Swap-by-swap changes to a minibinder for a PepSY domain protein

The starting design was an 83-residue helical minibinder modelled against a PepSY domain-containing protein from Actinomycetes. Nothing was measured for binding, and every structure and outcome here came from prediction.

Target sequence: MKAIEAAAGALPDGKVFDVEHANDGWEIKVASNGQEHKVRVSRDGARILGKQQTAKPSDDLAKAEQASVDAVKALRSAQQRQPGELDEMEIDRAADGTVVWEVGLRDGTATEHEVIVDAKTGEVR

Starting binder sequence: DWFIKMPIETLQFEIDFLDEMIDFTKKRMKRIEKREGPGAEENPEYFMLSMELSELQGMDDILWEALNFYQEQLEILEALENQ

The predicted pose of the binder on its target:
Amino acid sequence: MKAIEAAAGALPDGKVFDVEHANDGWEIKVASNGQEHKVRVSRDGARILGKQQTAKPSDDLAKAEQASVDAVKALRSAQQRQPGELDEMEIDRAADGTVVWEVGLRDGTATEHEVIVDAKTGEVR
Amino acid sequence: DWFIKMPIETLQFEIDFLDEMIDFTKKRMKRIEKREGPGAEENPEYFMLSMELSELQGMDDILWEALNFYQEQLEILEALENQ
């Protein structure tokens, strides 16, 4: 959670749409001014370790712009359904064409539990 | 500042490529996890993917360190130009 807020704050009007583990912390994708950025954040979320604009924006940038529910709200909703620590989360397009958050949570086992959160309503599916 | 900006652009492209490979590898591992549950860690393909993931992440870390170095050099150069 702290890492998500740090990455969003690292860029003007930053909108987080992808969060993954890296060796030294988190690698987070942020939309800012119509461009896609990658931000490395320390494990504890206290430091920005690096940031860069991607060489070529992915399809996910357009999906991120369609989301009304931000990453933090989506994560909280997912954790209410499935207790666990964030493994990864990303914006995606569901089979019905709607934009959703795919939130991966781990509870100390090897298995990741995926929770789908509607990116417009915030409802867990 | 060509000698700094060109390596930055090259590194950005290489990092993006590695990140796509990492994502692809993680997704393959997760498909095995969903199929086999706790037994996934005993699957030989899963083991090979985990080793590949570790190698890709190590290379990615190296490229990020290089990128941070060149970005810092560019900041220093631009600060000097503004004096």

The binder laid its first and third helices across the target's strands and neighbouring loops. On helix 1, Gln12 and Phe13 rested against target Gln52 and Ala55, while Asp16 and Asp19 paired with target Lys38. Further along, Asp23 and Lys26 faced target Glu20, Lys30 reached an acidic cluster, and Glu33 met target Arg106. On helix 3, Asp60 and Asp61 paired with target Arg40, Trp64 lay across the strands, and Leu67, Asn68 and Gln71 followed the target from Leu49 to Gln52. Each trial applied one or more swaps to the parent, meaning the best design up to that point, and was judged against it.

Trial 1 made the swap Q71M, and the modelled interface deteriorated. Binder Gln71, on helix 3, had hydrogen-bonded to the backbone of target Lys51. Methionine is of similar length but lacks the amide, and it found no lasting contact. Binder Trp64 also lost its hydrogen bond to target Glu27, so the cost may have come partly from a shift in how the helix sat. The parent was kept.

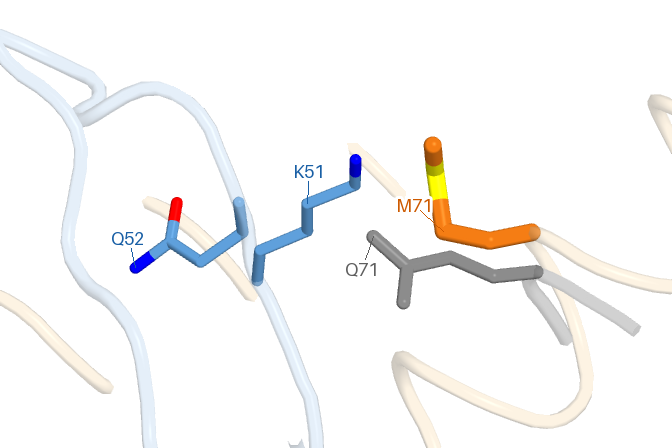
Q71M beside target Lys51 and Gln52, with the old side chain in gray, the new one in orange and target residues in blue. Dashes in these pictures mark polar contacts in a single prediction; some don't hold up in repeat predictions, and the text doesn't count them.

Trial 2, I15V/D16S/K30R/E33P, was predicted to diminish binding sharply, and the model could no longer place the binder reliably. All four swaps were on helix 1. Ile15 had only grazed the target, but Asp16 had formed a salt bridge with target Lys38 and a hydrogen bond to the Ala55 backbone. Binder Lys30 had paired with target Asp87, Glu88 and Glu112, and Glu33 with Arg106. Serine removes a charge, and proline both removes one and disrupts a helix. Either could have mattered, but no single swap could be blamed.

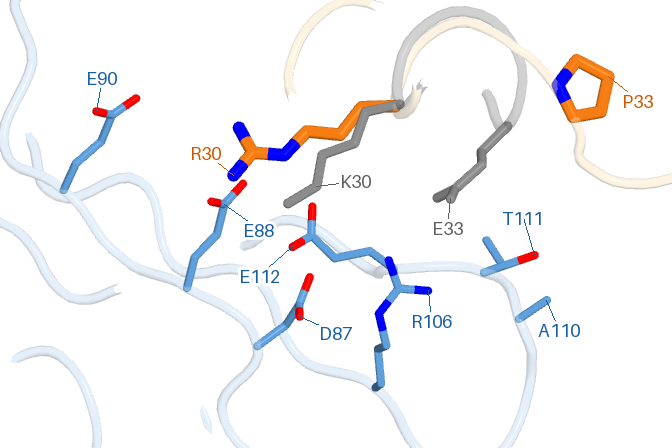
K30R and E33P, with the variant laid onto the parent's pose, near target Asp87, Glu88, Arg106 and Glu112.

K27N/W64D, in trial 3, underperformed badly in silico and had no dependable placement. Lys27 on helix 1 had merely brushed target Glu90. Binder Trp64 had covered target Lys38, Arg40 and Gly50 through Gln52 while hydrogen-bonding to Glu27. Aspartate offers little of that surface and would bring a negative charge near Glu27, which made W64D the likelier cause.

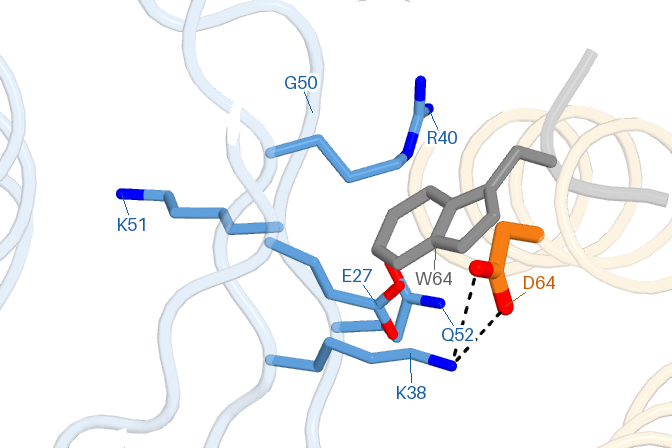
W64D among target Glu27, Lys38, Arg40 and Gly50 through Gln52.

In trial 4, Q12K/D16E/K30E/D60E was expected to be a much weaker binder, and its position on the target became uncertain. Binder Gln12 had leaned on target Gln52, and the aspartates at 16 and 60 had paired with target Lys38 and Arg40. Glutamate keeps those charges but extends their reach. K30E reversed a charge that faced target Asp87, Glu88 and Glu112, so repulsion there was a plausible cause, although it was not tested alone.

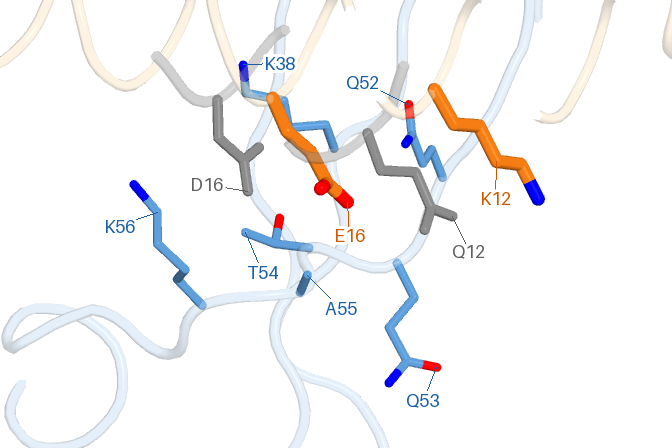
D16E and Q12K beside target Lys38 and Gln52 through Lys56.

Trial 5 introduced E33Y/P38Q, and the modelled interaction got weaker. Binder Glu33 gave up its salt bridge with target Arg106, and the tyrosine only skimmed Ala110 and Thr111. Nearby, binder Lys30 lost its pairing with target Asp87 and its close fit against Glu112. Position 38, on helix 2, had no persistent contact as either proline or glutamine. The loss therefore probably arose around binder positions 30 and 33, and the parent again stayed in place.

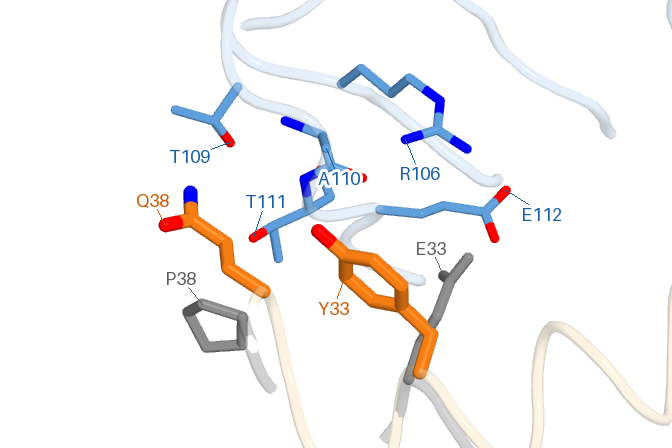
E33Y and P38Q near target Arg106 and Thr109 through Glu112.

With Q71P in trial 6, the modelled interface deteriorated severely and no trustworthy arrangement remained. Like methionine, proline could not make the side-chain hydrogen bond from binder position 71 to the target Lys51 backbone. It also lacks the backbone NH that a helix needs, so distortion of helix 3 may explain why it fared so much worse.

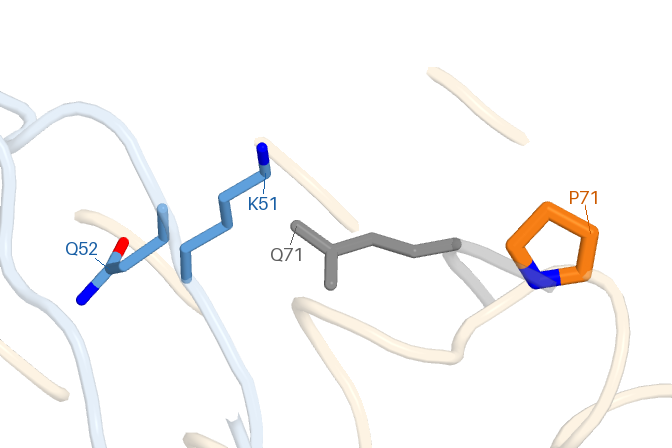
Q71P, with the variant laid onto the parent's pose, beside target Lys51 and Gln52.

Trial 7 tested I15V/K26G, which fell far short of the parent in silico and could not be positioned with confidence. Binder Ile15 had touched target Lys38 and Gln52 only lightly. Binder Lys26 had formed a salt bridge with target Glu20 and a hydrogen bond to the His21 backbone. Glycine removes both and makes a helix more flexible, so it was the stronger suspect, though a cost from the valine could not be excluded.

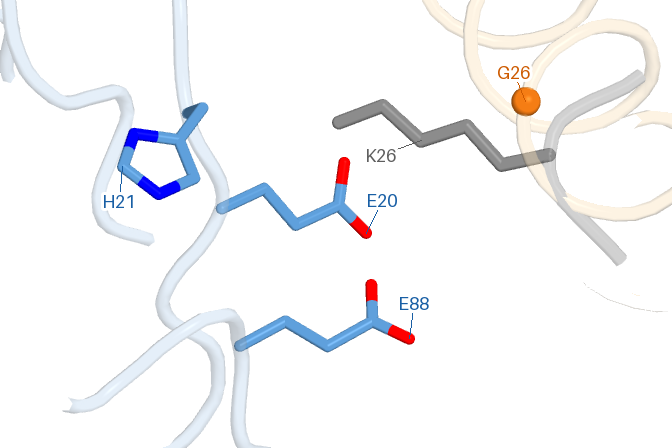
K26G near target Glu20, His21 and Glu88.

The swap in trial 8 was W64Y, and it was predicted to diminish binding greatly, leaving no reliable model of the complex. Tyrosine is aromatic and can donate a hydrogen bond, but its ring is smaller and its donor points differently. It presumably could not both reach target Glu27 and cover the patch from Lys38 and Arg40 to Gln52 as the indole had. Because this swap stood alone, it showed how heavily the model relied on binder Trp64.

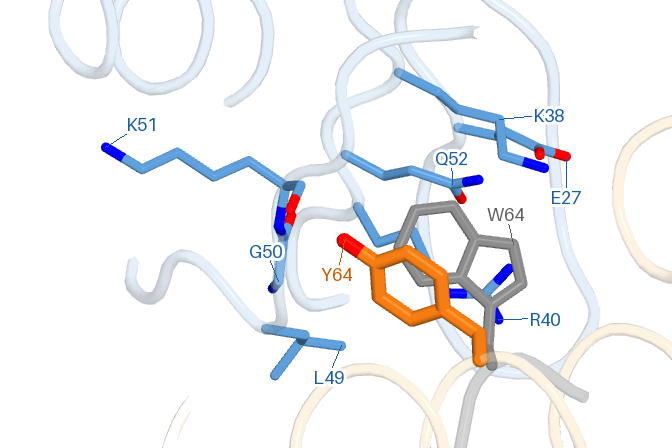
W64Y among target Glu27, Lys38, Arg40 and Leu49 through Gln52.

Trial 9 made the swap L67A, and the modelled interface improved. Leu67 on helix 3 had rested against target Gln52. Alanine kept that contact and added a hydrogen bond to Gln52 through its own backbone, and binder Gln12 gained a hydrogen bond to the same residue. The smaller side chain may have given Gln52 room to settle between the helices. Binder Asp19 no longer nestled against target Lys38, and binder Gln71 lost its bond to the Lys51 backbone, so that bond was evidently dispensable in this setting. The variant became the parent.

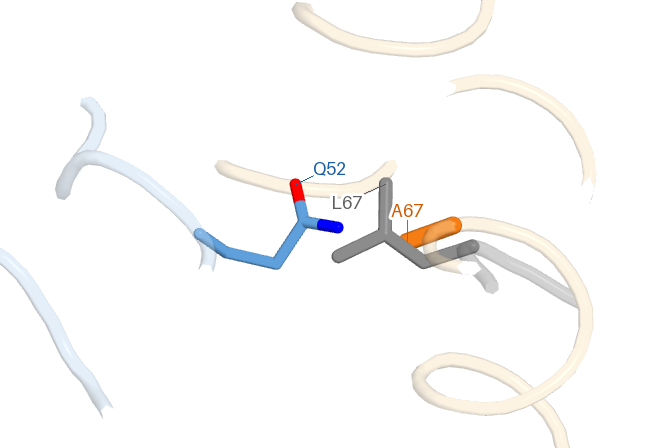
L67A next to target Gln52.

D23K/D60T, in trial 10, outperformed the new parent in silico. Asp23 on helix 1 had sat close to the like charge of target Glu20. Lysine formed salt bridges with target Asp18, Glu20 and Glu90, despite lying near target Lys29. On helix 3, Asp60 had paired with target Arg40 but also lay near Glu27, and threonine gave up both the attraction and the repulsion, only grazing Arg40. The better charge match at position 23 looked like the main gain, although the swaps were not separated. Both were carried forward.

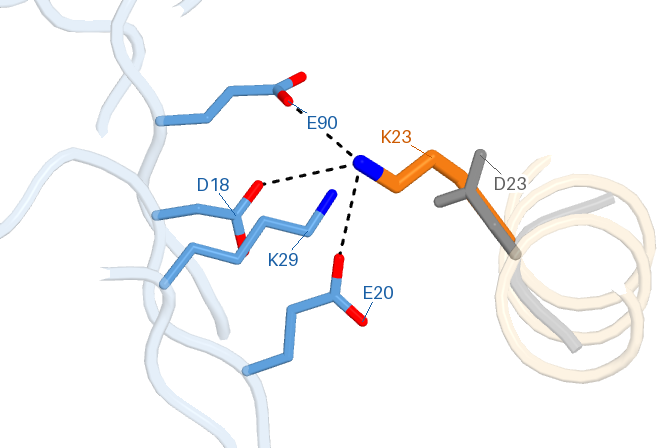
D23K among target Asp18, Glu20, Lys29 and Glu90.

In trial 11, T60P/D61E made the modelled interaction much weaker, with no convincing placement of the binder. Binder Thr60 had made little contact, but Asp61 had hydrogen-bonded to target Asn23 and paired with Arg40. The longer glutamate may have fitted poorly between them, proline may have bent helix 3 a turn before Trp64, or both. The parent was unchanged.

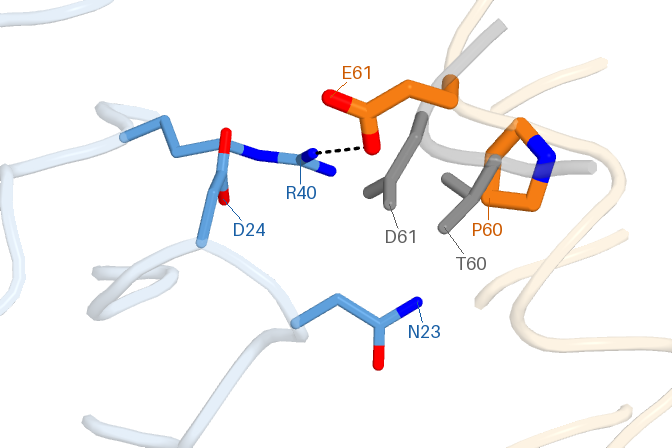
D61E and T60P beside target Asn23, Asp24 and Arg40.

Trial 12 combined E9H/F17D/K26R/P38K and was predicted to boost binding. On helix 1, Glu9 and Phe17 had made no regular contact. Now His9 lay against target Ala55, and Asp17 formed a salt bridge with Lys56. Binder Phe13 and Asp16 also closed in on Lys56, with Asp16 hydrogen-bonding to its backbone. Binder Arg26 kept the salt bridge to target Glu20 and restored a bond to the His21 backbone that the parent's lysine had lacked. Position 38 on helix 2 still only brushed target Ala110. A fuller hold on the Lys56 loop was a reasonable explanation, but the credit belonged to the set, and all four swaps entered the parent.

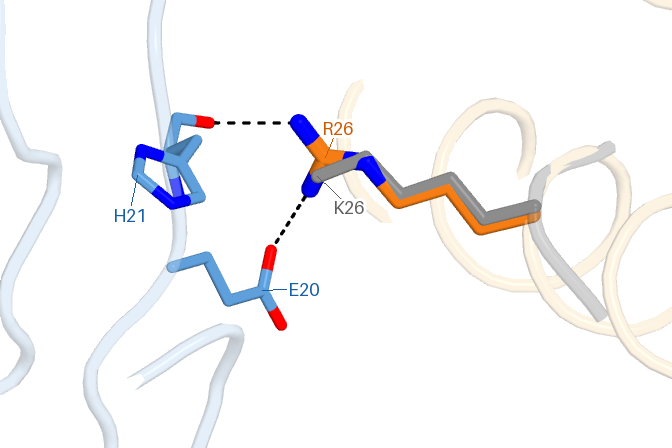
K26R beside target Glu20 and His21.

E20D/T60S, in trial 13, left the modelled interface about as good as before. The binder's own Glu20, on helix 1, had paired with target Lys56, and aspartate did the same. Serine at binder position 60 turned a glancing contact with target Arg40 into a hydrogen bond, without any net benefit. Neither swap was adopted.

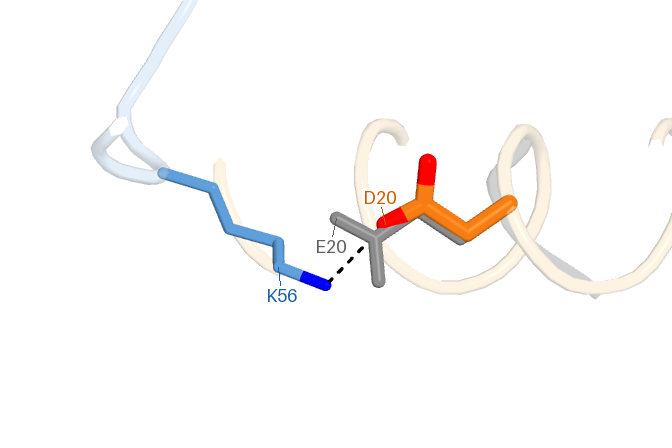
Binder swap E20D next to target Lys56.

Trial 14, K23R/K30A/A67Q/N68D, was expected to be a far weaker binder, and the model found no secure position for it. Arginine preserved the charge of binder Lys23, but alanine at 30 removed the partner for target Asp87, Glu88 and Glu112. On helix 3, glutamine put bulk back beside target Gln52, where trimming had helped. Aspartate at 68 lacked the amide donor with which asparagine could bond to the target Leu49 backbone. Any combination of these could have been responsible.

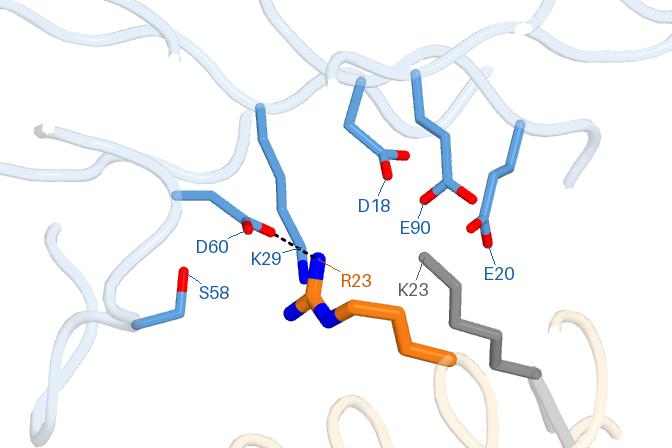
K23R near target Asp18, Glu20, Lys29 and Glu90.

In trial 15, D1S/F13E performed on a par with the parent in silico. The binder's first residue stayed clear of the target in both forms. On helix 1, Phe13 had touched target Ala55 and Lys56, whereas glutamate kept only Ala55, and binder Glu20 lost its salt bridge to Lys56. Neither the aromatic ring nor that bridge seemed essential. The parent was retained.

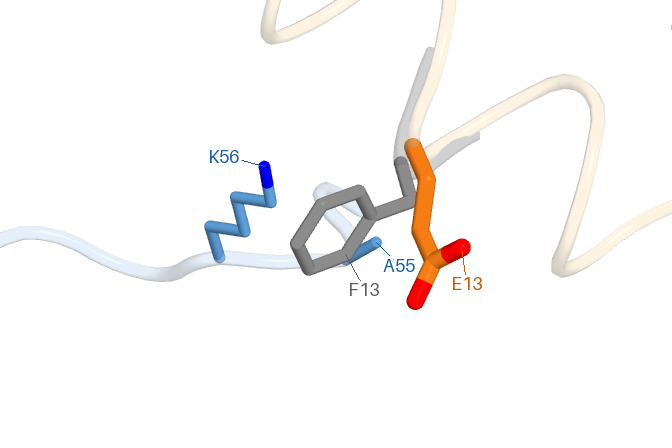
F13E beside target Ala55 and Lys56.

Trial 16 applied E20D alone, and predicted binding was essentially unchanged. The shorter acid on the binder still reached target Lys56, as it had in trial 13, probably because a long, flexible lysine can adjust to either partner. The swap was not kept.

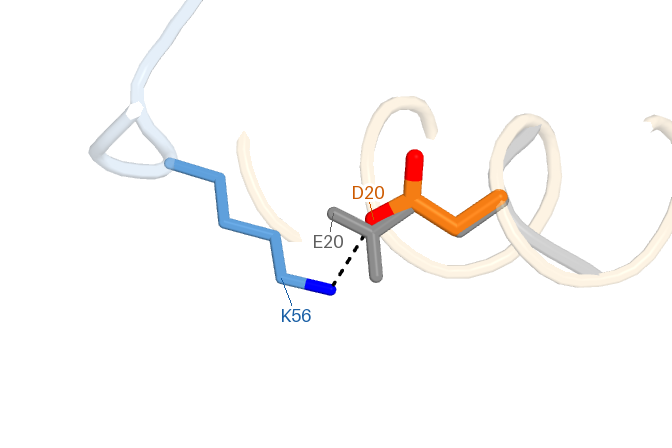
Binder swap E20D and target Lys56.

With Q57G in trial 17, the modelled interaction stayed about level. Position 57 on helix 3 only skimmed target Asn23, as either glutamine or glycine. Binder Trp64 lost contact with target Val39 at no evident cost. This side chain appeared to contribute little, and the parent stayed as it was.

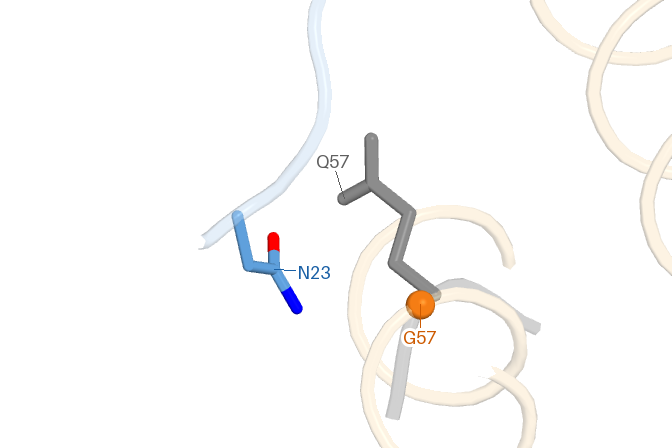
Q57G near target Asn23.

Trial 18 made the swaps F13M/I15M/E20R/K34P, and the modelled interface deteriorated markedly. All lay on helix 1. Met13 kept target Ala55 but lost Lys56, and Met15 only grazed Lys38 and Gln52. Binder Arg20 lost the salt bridge to target Lys56 and found no replacement. There were gains: binder Pro34, replacing a lightly touching lysine, made a backbone hydrogen bond to target Thr111, Gln12 bonded to the target Gln53 backbone, and Gln12 and Asp16 both met Ala55. However, binder Asp16 lost its salt bridge to target Lys38 and its snug contact with Lys56, and Asp17 lost its bridge to Lys56. Since trial 15 had tolerated losing the Glu20 bridge, this wider unravelling, perhaps driven by a positive charge among the binder's acids, was the likelier cause. The variant was set aside.

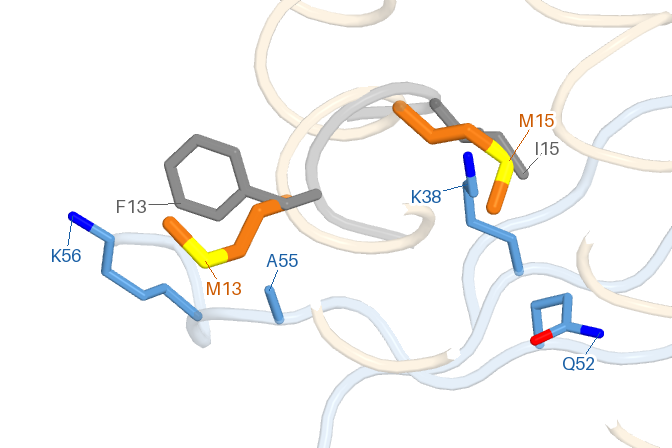
F13M and I15M near target Lys38, Gln52, Ala55 and Lys56.

The best design overall came from trial 12 and carried E9H/F17D/D23K/K26R/P38K/D60T/L67A. It far outperformed the starting design in silico, and its interface was predicted with confidence.

Final binder sequence: DWFIKMPIHTLQFEIDDLDEMIKFTRKRMKRIEKREGKGAEENPEYFMLSMELSELQGMTDILWEAANFYQEQLEILEALENQ

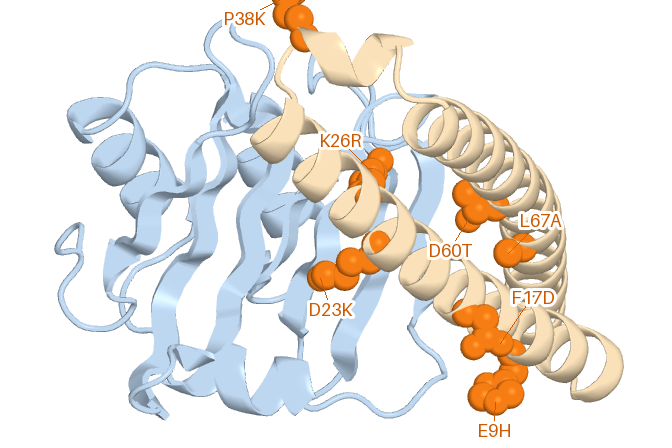
The whole final complex, with the target in pale blue, the binder in pale orange and the side chains that differ from the start as orange spheres.

For this target, the predictions favored a binder whose first helix matched the changing charge of the surface. Acids at binder positions 16, 17, 19 and 20 met target Lys38 and Lys56, with His9 and Phe13 against Ala55. Basic side chains at 23, 26 and 30 met the target's acidic stretch of Asp18, Glu20, Asp87, Glu88, Glu90 and Glu112, and an acid at 33 met Arg106. Most of these preferences were inferred from grouped swaps.

The clearest preferences were on helix 3: tryptophan at 64, for which even tyrosine was no substitute, a small residue at 67, and glutamine over methionine or proline at 71. Binder Gln12 and Asn68 supplied amides around target Gln52, and Asp61 linked target Asn23 and Arg40. Binder positions 1, 13 and 57 allowed some freedom, as did the choice of acid at 20 and of serine or threonine at 60. The predictions argued against proline in the contacting helices, glycine at 26, shrinking Trp64, and removing or reversing the charges that faced the target's charged clusters.